# Mutating a minibinder against Rhipicephalus sanguineus janus-B

The target is sex-regulated protein janus-B from Rhipicephalus sanguineus.

Target sequence: MSALSGVPDVALEVGRSRYILLKVYLKDDEETYKYVVRGSVLAANHTEVLEKETAVLNAAGLECECLGGGYIIHLPDTKELKVYGNSQTYGQADHAKTTEILKKQYPTYSSVTWSNDAIV

Starting binder: SKKDQERARRAAFKKIQKAQSIAEKYELTAEQAEALKEELRRELERFGEKIRREHNIRLNSVLYVLPYISENTGRPRGAIRAKKELEQLN

This is the structural model for those sequences.
């Protein structure tokens, strides 16, 4: 069992978050990796989200690559997730990929959708 | 080899990602942003054609953002940290 298996697929707050899509891997393993979703309501920019997650992952012997970002509206009361927008700094994430990850994590959610538009 | 290509890709990606973070974090001046763009261009020239093509998309994201970062950053603390972090890319 590698340190990689202990990394949550999703860490996401309730409400409207700035999110990033990360590729996570062990420093000395060129073949094994996973994609994870990280979102924060209070982050002032996407770099804050990335720096926090990078520090956590590095402490566990892992590295990450930011594959872009955007926003996620997370409404657990109605079981909805909306993925959209972009990060000016890191570019637009593959929202379809993010949505696949979210559907797996929240299989009972009634609506998990995405758009490349800046607003939804 | 495939492992060597992946190691090279990761090394380049880290430098580009760090440069993107520096550009947002420190509100670089136009001169600092141009220096960062040149450092990233030189780094990309060291890679093979396939890797350069893949990272040019990411570098274009950085180059797109840099001209619009506030020029009013001249605060000594931020400039010192930006210079130190830029030196780590070399």
């Amino acid at each position: 069992m590698s340190a990689l298996s202990g990394v949550p697929d999703v860490a996401l707050e309730v409400g409207r978050s700035r999110y990033i899509l990360l590729k996570v891997y062990l420093k000395d393993d060129e073949e094994t990796y996973k994609y994870v979703v990280r979102g924060s309501v209070l982050a002032a920019n996407h770099t804050e989200v990335l720096e926090k997650e990078t520090a956590v992952l590095n402490a566990a012997g892992l590295e990450c690559e930011c594959l872009g970002g955007g926003y996620i509206i997370h409404l657990p009361d109605t079981k909805e997730l909306k993925v959209y927008g972009n990060s000016q700094t890191y570019g637009q994430a593959d929202h379809a990929k993010t949505t696949e990850i979210l559907k797996k994590q929240y299989p009972t959610y009634s609506s998990v959708t995405w758009s490349n538009d800046a607003i939804v | 080899s495939k492992k060597d290509q992946e190691r090279a890709r990761r090394a380049a990606f880290k430098k580009i990602q760090k440069a993107q973070s520096i550009a947002e974090k420190y509100e670089l001046t136009a001169e600092q942003a141009e220096a960062l763009k040149e450092e990233l261009r030189r780094e990309l020239e060291r890679f093979g054609e396939k890797i350069r093509r893949e990272h040019n998309i990411r570098l274009n994201s950085v180059l797109y953002v840099l001209p619009y970062i506030s020029e009013n950053t001249g605060r000594p603390r931020g400039a010192i940290r930006a210079k130190k972090e830029l030196e780590q890319l070399n």

All structures and effects described here are computational predictions, and real binding may differ.

## K14R+Q20S

The K14R+Q20S mutant is predicted to bind far more weakly than the starting design. In the binder's first helix, K14 forms a salt bridge with target E63, while Q20 hydrogen-bonds to the backbone of target T89 and rests against Y90. Arginine keeps the charge, but serine may be too short to do glutamine's job. The mutant cannot be docked reliably, so neither swap can be singled out.

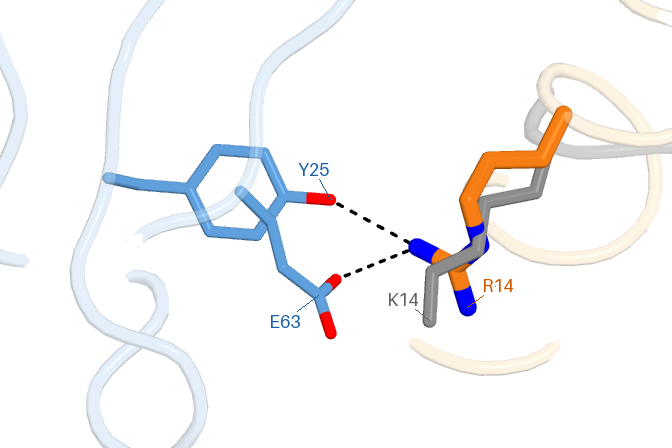
K14R near target Y25 and E63, with the old side chain gray, the new one orange and target residues blue. Dashes in these pictures mark polar contacts in a single prediction; the text follows the consensus of the predictions, so the two can differ.

## R10M+K25M

Swapped into the starting design, R10M+K25M sharply impairs predicted binding. R10 lies against target Y25 and hydrogen-bonds to the D29 backbone, and farther along the helix binder K25 pairs with target E51. Methionine is long but supplies neither a charge nor a hydrogen-bond donor, which may be why no convincing complex emerges.

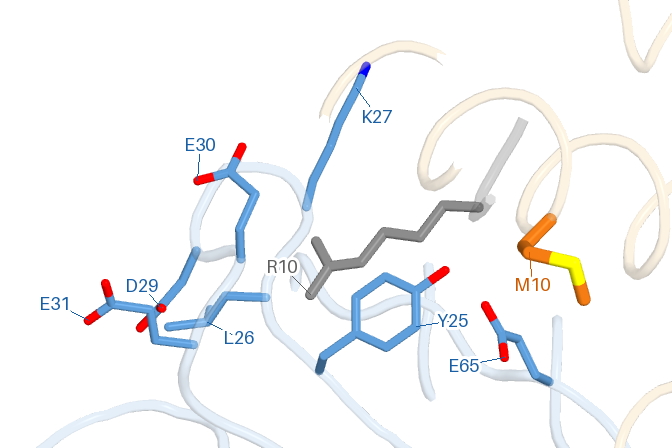
R10M overlaid on the earlier pose, near target Y25, D29 and E30.

## R10M+F13Q

What R10M+F13Q does is greatly reduce expected binding. Position 10 again gives up its hydrogen-bonding group, and the F13 ring, which lies against target E65, becomes a smaller polar amide. The binder's placement is uncertain, so we cannot see what the new side chains touch.

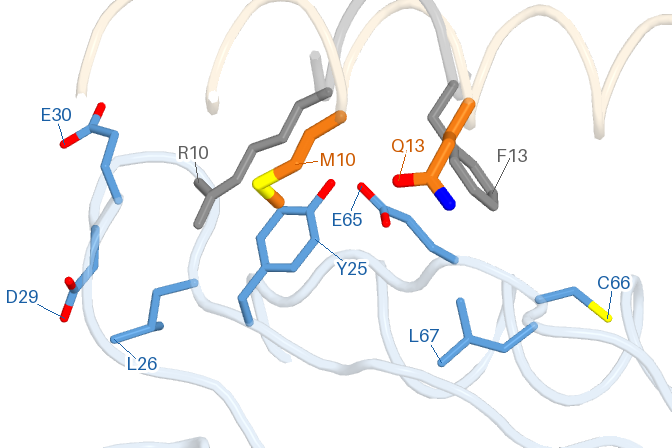
R10M+F13Q overlaid on the earlier pose, near target Y25, D29 and E65.

## K15I+L66I

Predicted binding after K15I+L66I is far better than that of the starting design. Neither position, in the binder's first helix and first strand respectively, touches the target consistently before or after. Elsewhere, binder E6 and E71 gain salt bridges to target K23 and R18, and binder Y68 settles against target Q88. Binder Q17 and Q20 lose their hydrogen bonds to the backbone of target C64 and T89.

The isoleucines may act through the binder's own packing, presenting its loop and strand differently, though the contacts don't establish that. Both swaps are carried forward.

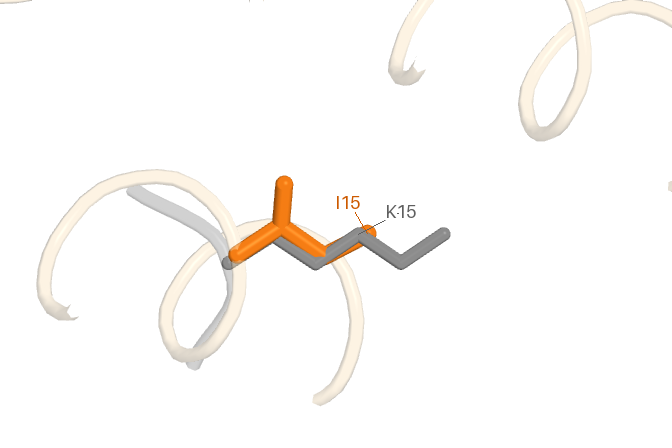
K15I, with no target residue near enough to draw.

## F13H+E71Q

If F13H+E71Q is applied, binding is expected to drop steeply. Histidine puts a smaller, more polar ring at the spot facing target E65. In a binder loop, E71 pairs with target R18 and hydrogen-bonds to target Y71, and glutamine cannot keep that charge pairing. Either change could matter, and the mutant has no dependable pose.

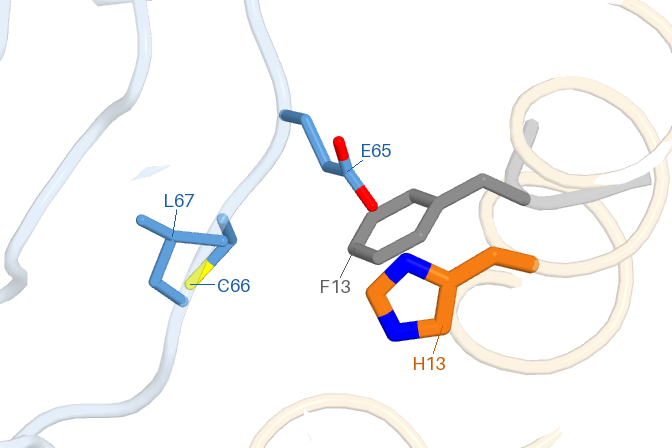
F13H near target E65, C66 and L67.

## K50R+E85R

The K50R+E85R mutant is predicted to bind much more weakly than the best design so far. K50, in the binder's second helix, and E85, in its second strand, have no lasting contact with the target, yet the mutant fails to dock convincingly. The contacts don't explain this, though reversing the charge at 85 might disturb the binder itself.

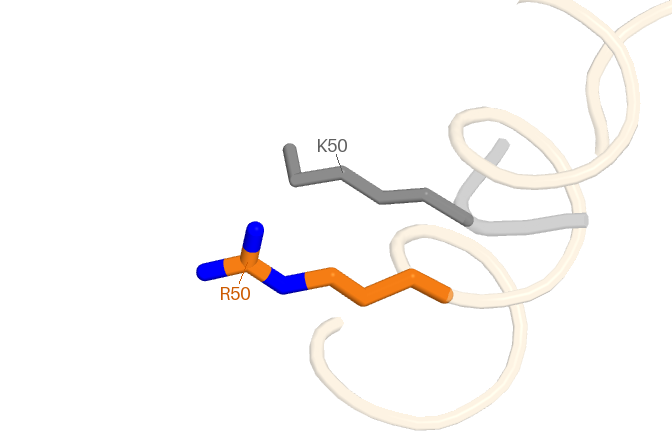
K50R, with no target residue within drawing range.

## Y68W+E71R

Swapped into the best design so far, Y68W+E71R badly impairs modelled binding. Binder Y68 rests on target Q88, whereas the bulkier tryptophan only grazes T89. Arginine at 71 loses the links to target R18 and Y71, plausibly because it is repelled by R18. The binder shifts, and although its G78 and A79 find target Q92 and L67, its N72 lets go of target R18 and A44.

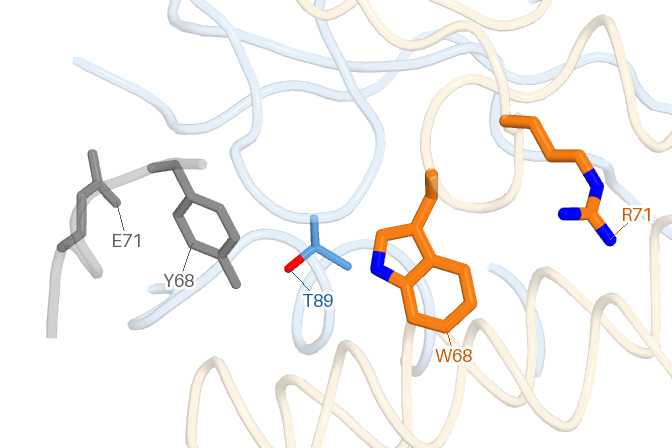
Y68W+E71R near target T89, with the old binder overlaid on the new pose.

## K25R+E71L

What K25R+E71L does is cut predicted binding sharply. Arginine could in principle preserve binder K25's salt bridge to target E51, but leucine cannot replace E71's polar links to target R18 and Y71. That makes E71L the likelier cause, although it isn't isolated and the pose is unresolved.

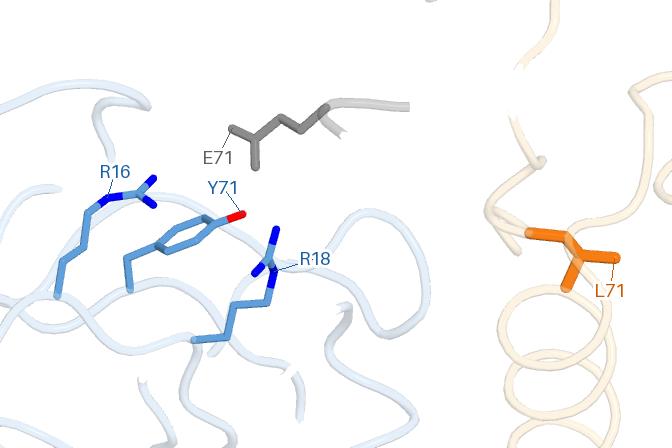
E71L overlaid on the earlier pose, near target R16, R18 and Y71.

## K50R+V62E

Expected binding after K50R+V62E is far worse than that of the best design so far. Both positions stay clear of the target, and the visible loss is binder R81's hydrogen bond to the backbone of target S87. That seems little for so large an effect. A charge at 62 may unsettle the binder's first strand, but K50R, shared with an earlier poor mutant, is also suspect.

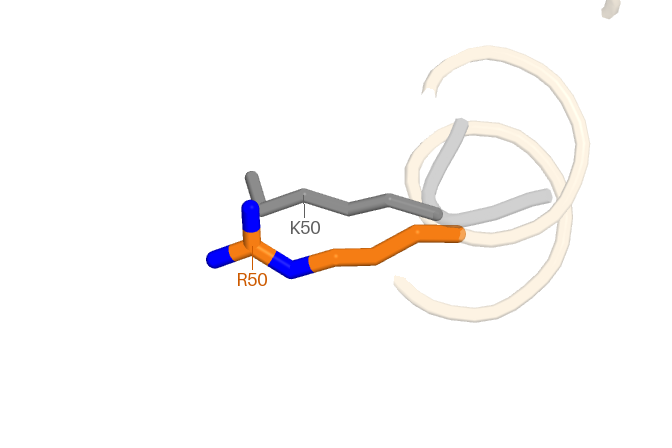
K50R, with no target residue close enough to show.

## R52L+S61V

If R52L+S61V is applied, predicted binding goes up. Neither the old nor the new side chains engage the target, and the binder actually loses its links from E6 to target K23 and from R81 to target S87. The contacts therefore don't account for the gain. Leucine suits a helix and valine a strand, so these swaps in the second helix and first strand may steady the fold. Both are carried forward.

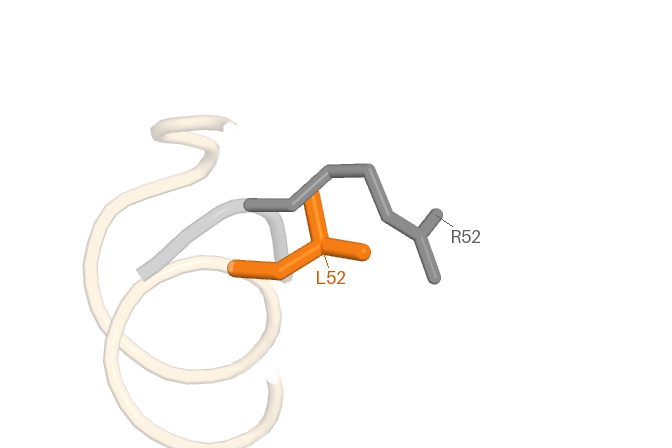
R52L, with no target residue near enough to draw.

## R10W+E24I

The R10W+E24I mutant is predicted to bind far more weakly than the best design so far. Binder R10 now hydrogen-bonds to the backbone of both target L26 and D29, which a rigid indole is unlikely to reproduce. Binder E24 nestles among target N45, T47 and T89, hydrogen-bonding to both threonines and the T47 backbone. Isoleucine's side chain can make none of those bonds, and no trustworthy pose is found.

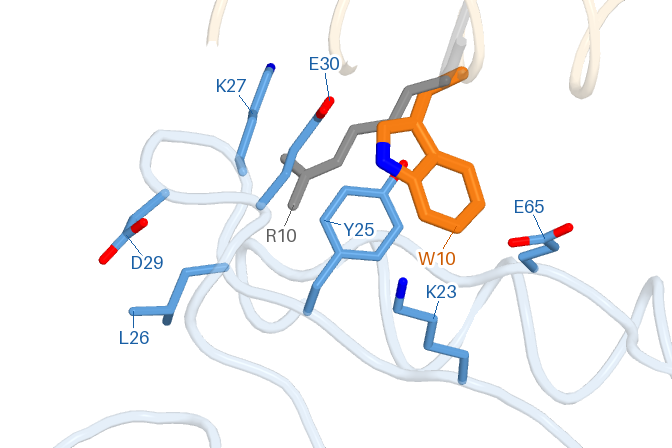
R10W near target Y25, L26, D29 and E30.

## F13Y+S21D

Swapped into the best design so far, F13Y+S21D impairs computed binding. Tyrosine keeps the contact with target E65 and adds a hydrogen bond to the C66 backbone. Aspartate keeps S21's bond to target Y90 and also touches T47.

The cost may fall on the neighbours: binder Q17 loses its bond to target C66, and binder E24 loses its bonds to target T47 while gaining N45. The new groups appear to compete for partners that were already satisfied.

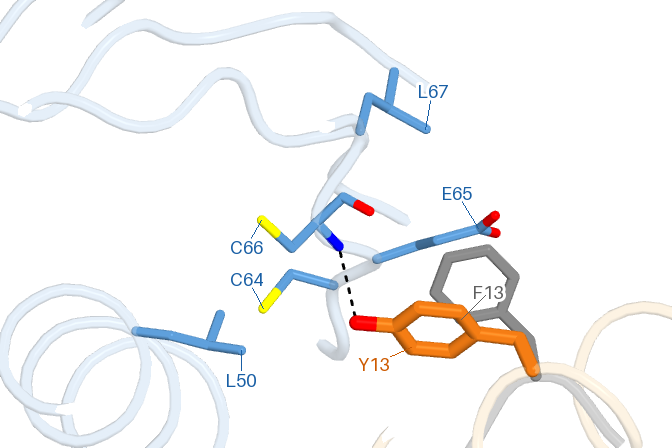
F13Y near target L50, E65 and C66.

## R7H+R9Q

What R7H+R9Q does is reduce predicted binding greatly. Binder R7's salt bridge to target E30 becomes a hydrogen bond from histidine. Glutamine at 9 escapes R9's proximity to the positive target K23, but forfeits the salt bridge to E65. Binder R10 trades the target's D29 backbone for E30, from which binder K3 and E6 come away. This acidic patch seems to favor positive partners.

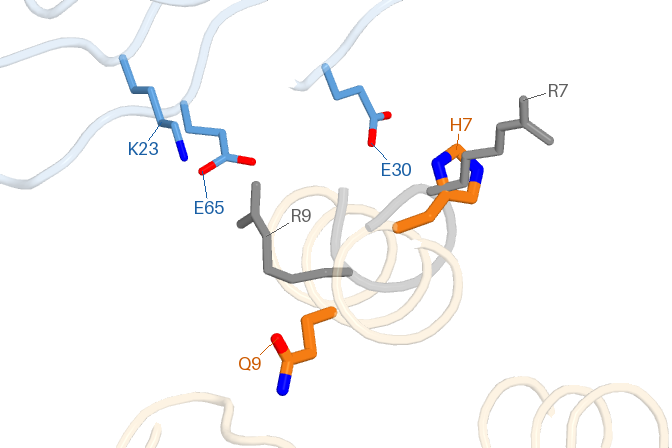
R7H+R9Q near target K23, E30 and E65.

## F13R+K14R

Modelled binding after F13R+K14R is worse than that of the best design so far. Locally it looks attractive: R13 adds a salt bridge to target E65, and R14 keeps target E63 while hydrogen-bonding to Y25. But binder R10 leaves the target's D29 backbone and approaches the like-charged K23, and binder K3 and E6 lose target E30. Extra arginines may crowd this end of the helix.

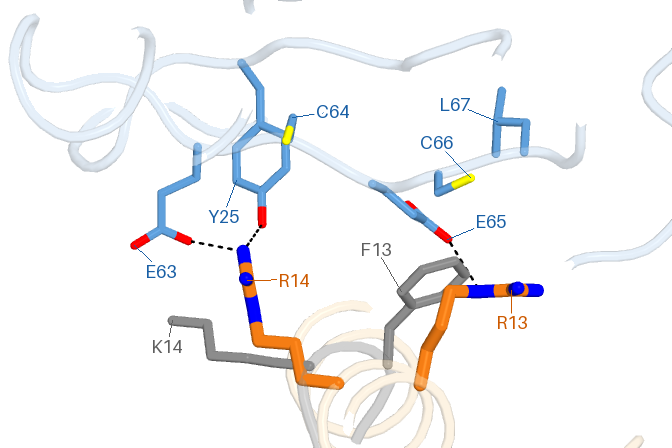
F13R+K14R near target Y25, E63 and E65.

## F13R+E24D

If F13R+E24D is applied, binding is expected to fall a long way. R13 again pairs with target E65, and the same contacts with target D29 and E30 disappear. D24 keeps all of glutamate's partners, though its shorter reach may strain the fit. Binder E6 also comes unfavorably close to target E65. The drop exceeds that of F13R+K14R, but the contacts don't clearly pin it on E24D.

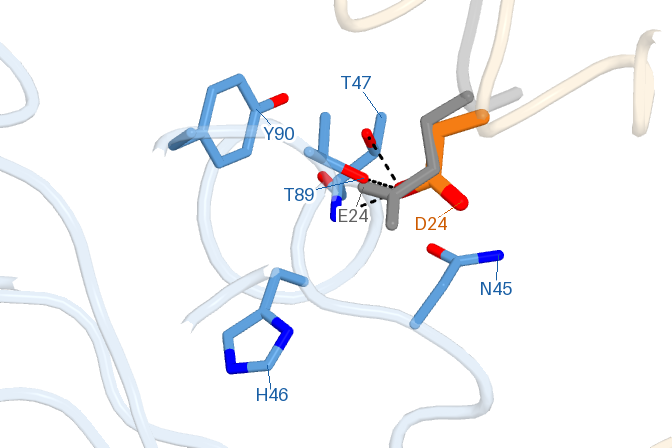
E24D near target N45, T47 and T89.

## R10K+K14M

The R10K+K14M mutant is predicted to bind more weakly than the best design so far. Lysine at 10 stays against target Y25 but exchanges the backbone hydrogen bonds for salt bridges to E30 and E63. Methionine at 14 gives up target E63 and merely brushes C64 and E65. Binder K3, E6 and R7 no longer nestle against target E30, suggesting that charge alone does not hold the helix as arginine does.

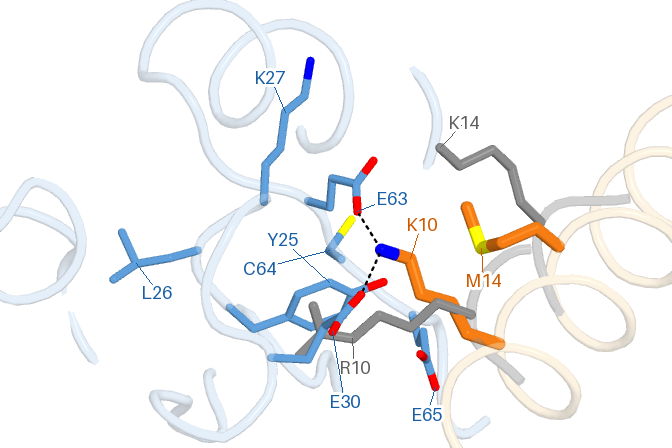
R10K+K14M near target Y25, E30, E63 and E65.

## R10Y+R81T

Swapped into the best design so far, R10Y+R81T severely impairs expected binding. Tyrosine lies against target Y25 and E65 without bonding to the L26 or D29 backbone. In the binder's second strand, threonine loses R81's hydrogen bond to the backbone of target Q88, probably for lack of reach. Binder Q20 also slips off target Y90.

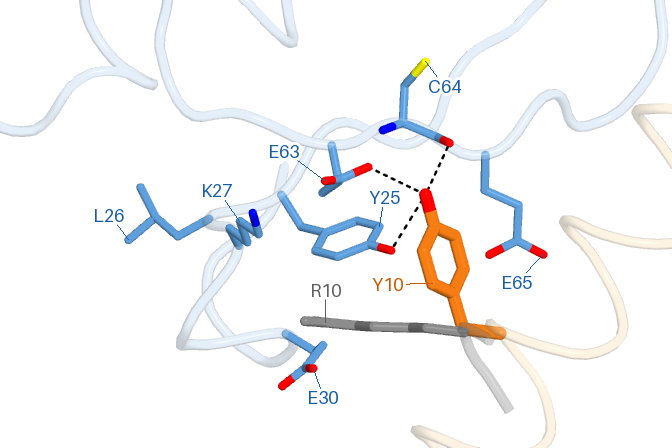
R10Y near target Y25, L26 and E65.

## R10D+R81K

What R10D+R81K does is lower predicted binding drastically. Aspartate replaces R10's backbone-binding group with a short acid near target E30, E63 and E65, where repulsion is likely. Lysine at 81 retains the charge, but with the complex so uncertain we cannot tell whether it reaches target Q88.

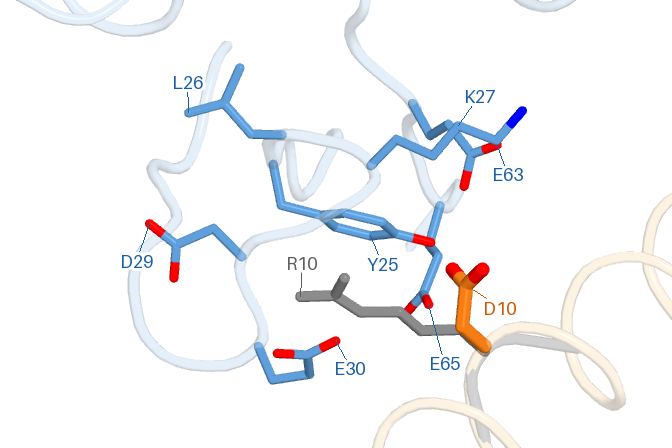
R10D overlaid on the earlier pose, near target D29, E30, E63 and E65.

## Q17M+Y68Q

Computed binding after Q17M+Y68Q is worse than that of the best design so far. Methionine keeps Q17's contact with target L50 and touches E65 and C66, but cannot donate the hydrogen bond to the C66 backbone. Glutamine at 68 stays against target Q88 and adds a bond to its backbone. These gains apparently don't repay the loss of the amide at 17, the ring at 68, or both.

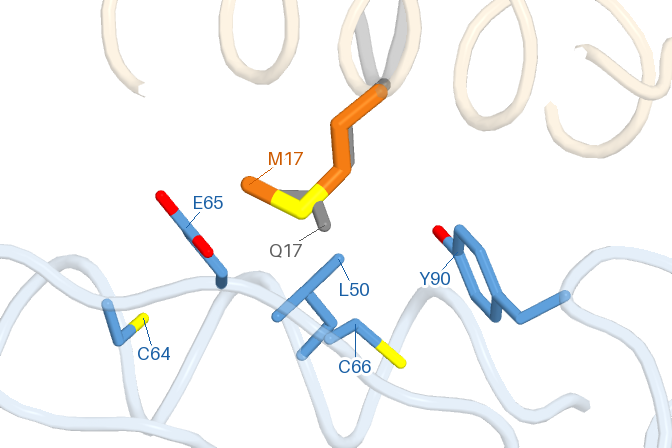
Q17M near target L50, E65 and C66.

## The final design

The best design overall is K15I+R52L+S61V+L66I. It is predicted to bind far better than the starting design, with a confidently modelled interface, although none of its swaps steadily touches the target.

Final binder: SKKDQERARRAAFKIIQKAQSIAEKYELTAEQAEALKEELRRELERFGEKILREHNIRLNVVLYVIPYISENTGRPRGAIRAKKELEQLN

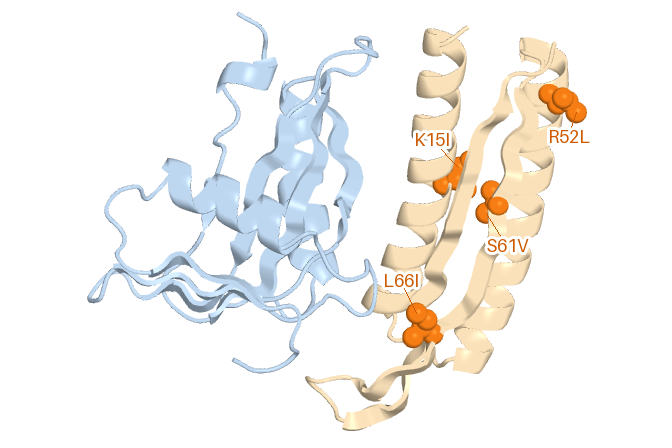
The final complex, with the target pale blue, the binder pale orange and the changed side chains as orange spheres.

## What janus-B wants from a binder

The predictions favor a long helix that presents positive side chains to the target's acids: binder R7 to E30, R9 to E65, K14 to E63 and K25 to E51. They also favor binder R10 against target Y25 and the L26 and D29 backbone, and F13 against target E65. Farther along, polar groups suit the target: binder Q17 for the C66 backbone, Q20 and S21 for Y90, and E24 for N45, T47 and T89.

Beside the helix, the favored arrangement has binder E71 meeting target R16, R18 and Y71, binder N72 bonding to target R18 and A44, and binder Y68 and R81 holding target Q88.

Since every swap came in a pair, these assignments are inferences. Still, the predictions argue against replacing R10, F13 or E24, removing the negative charge at 71, or adding contacts that displace existing hydrogen bonds. They favor keeping the interface side chains and trying hydrophobic swaps away from the target, where they may support the fold.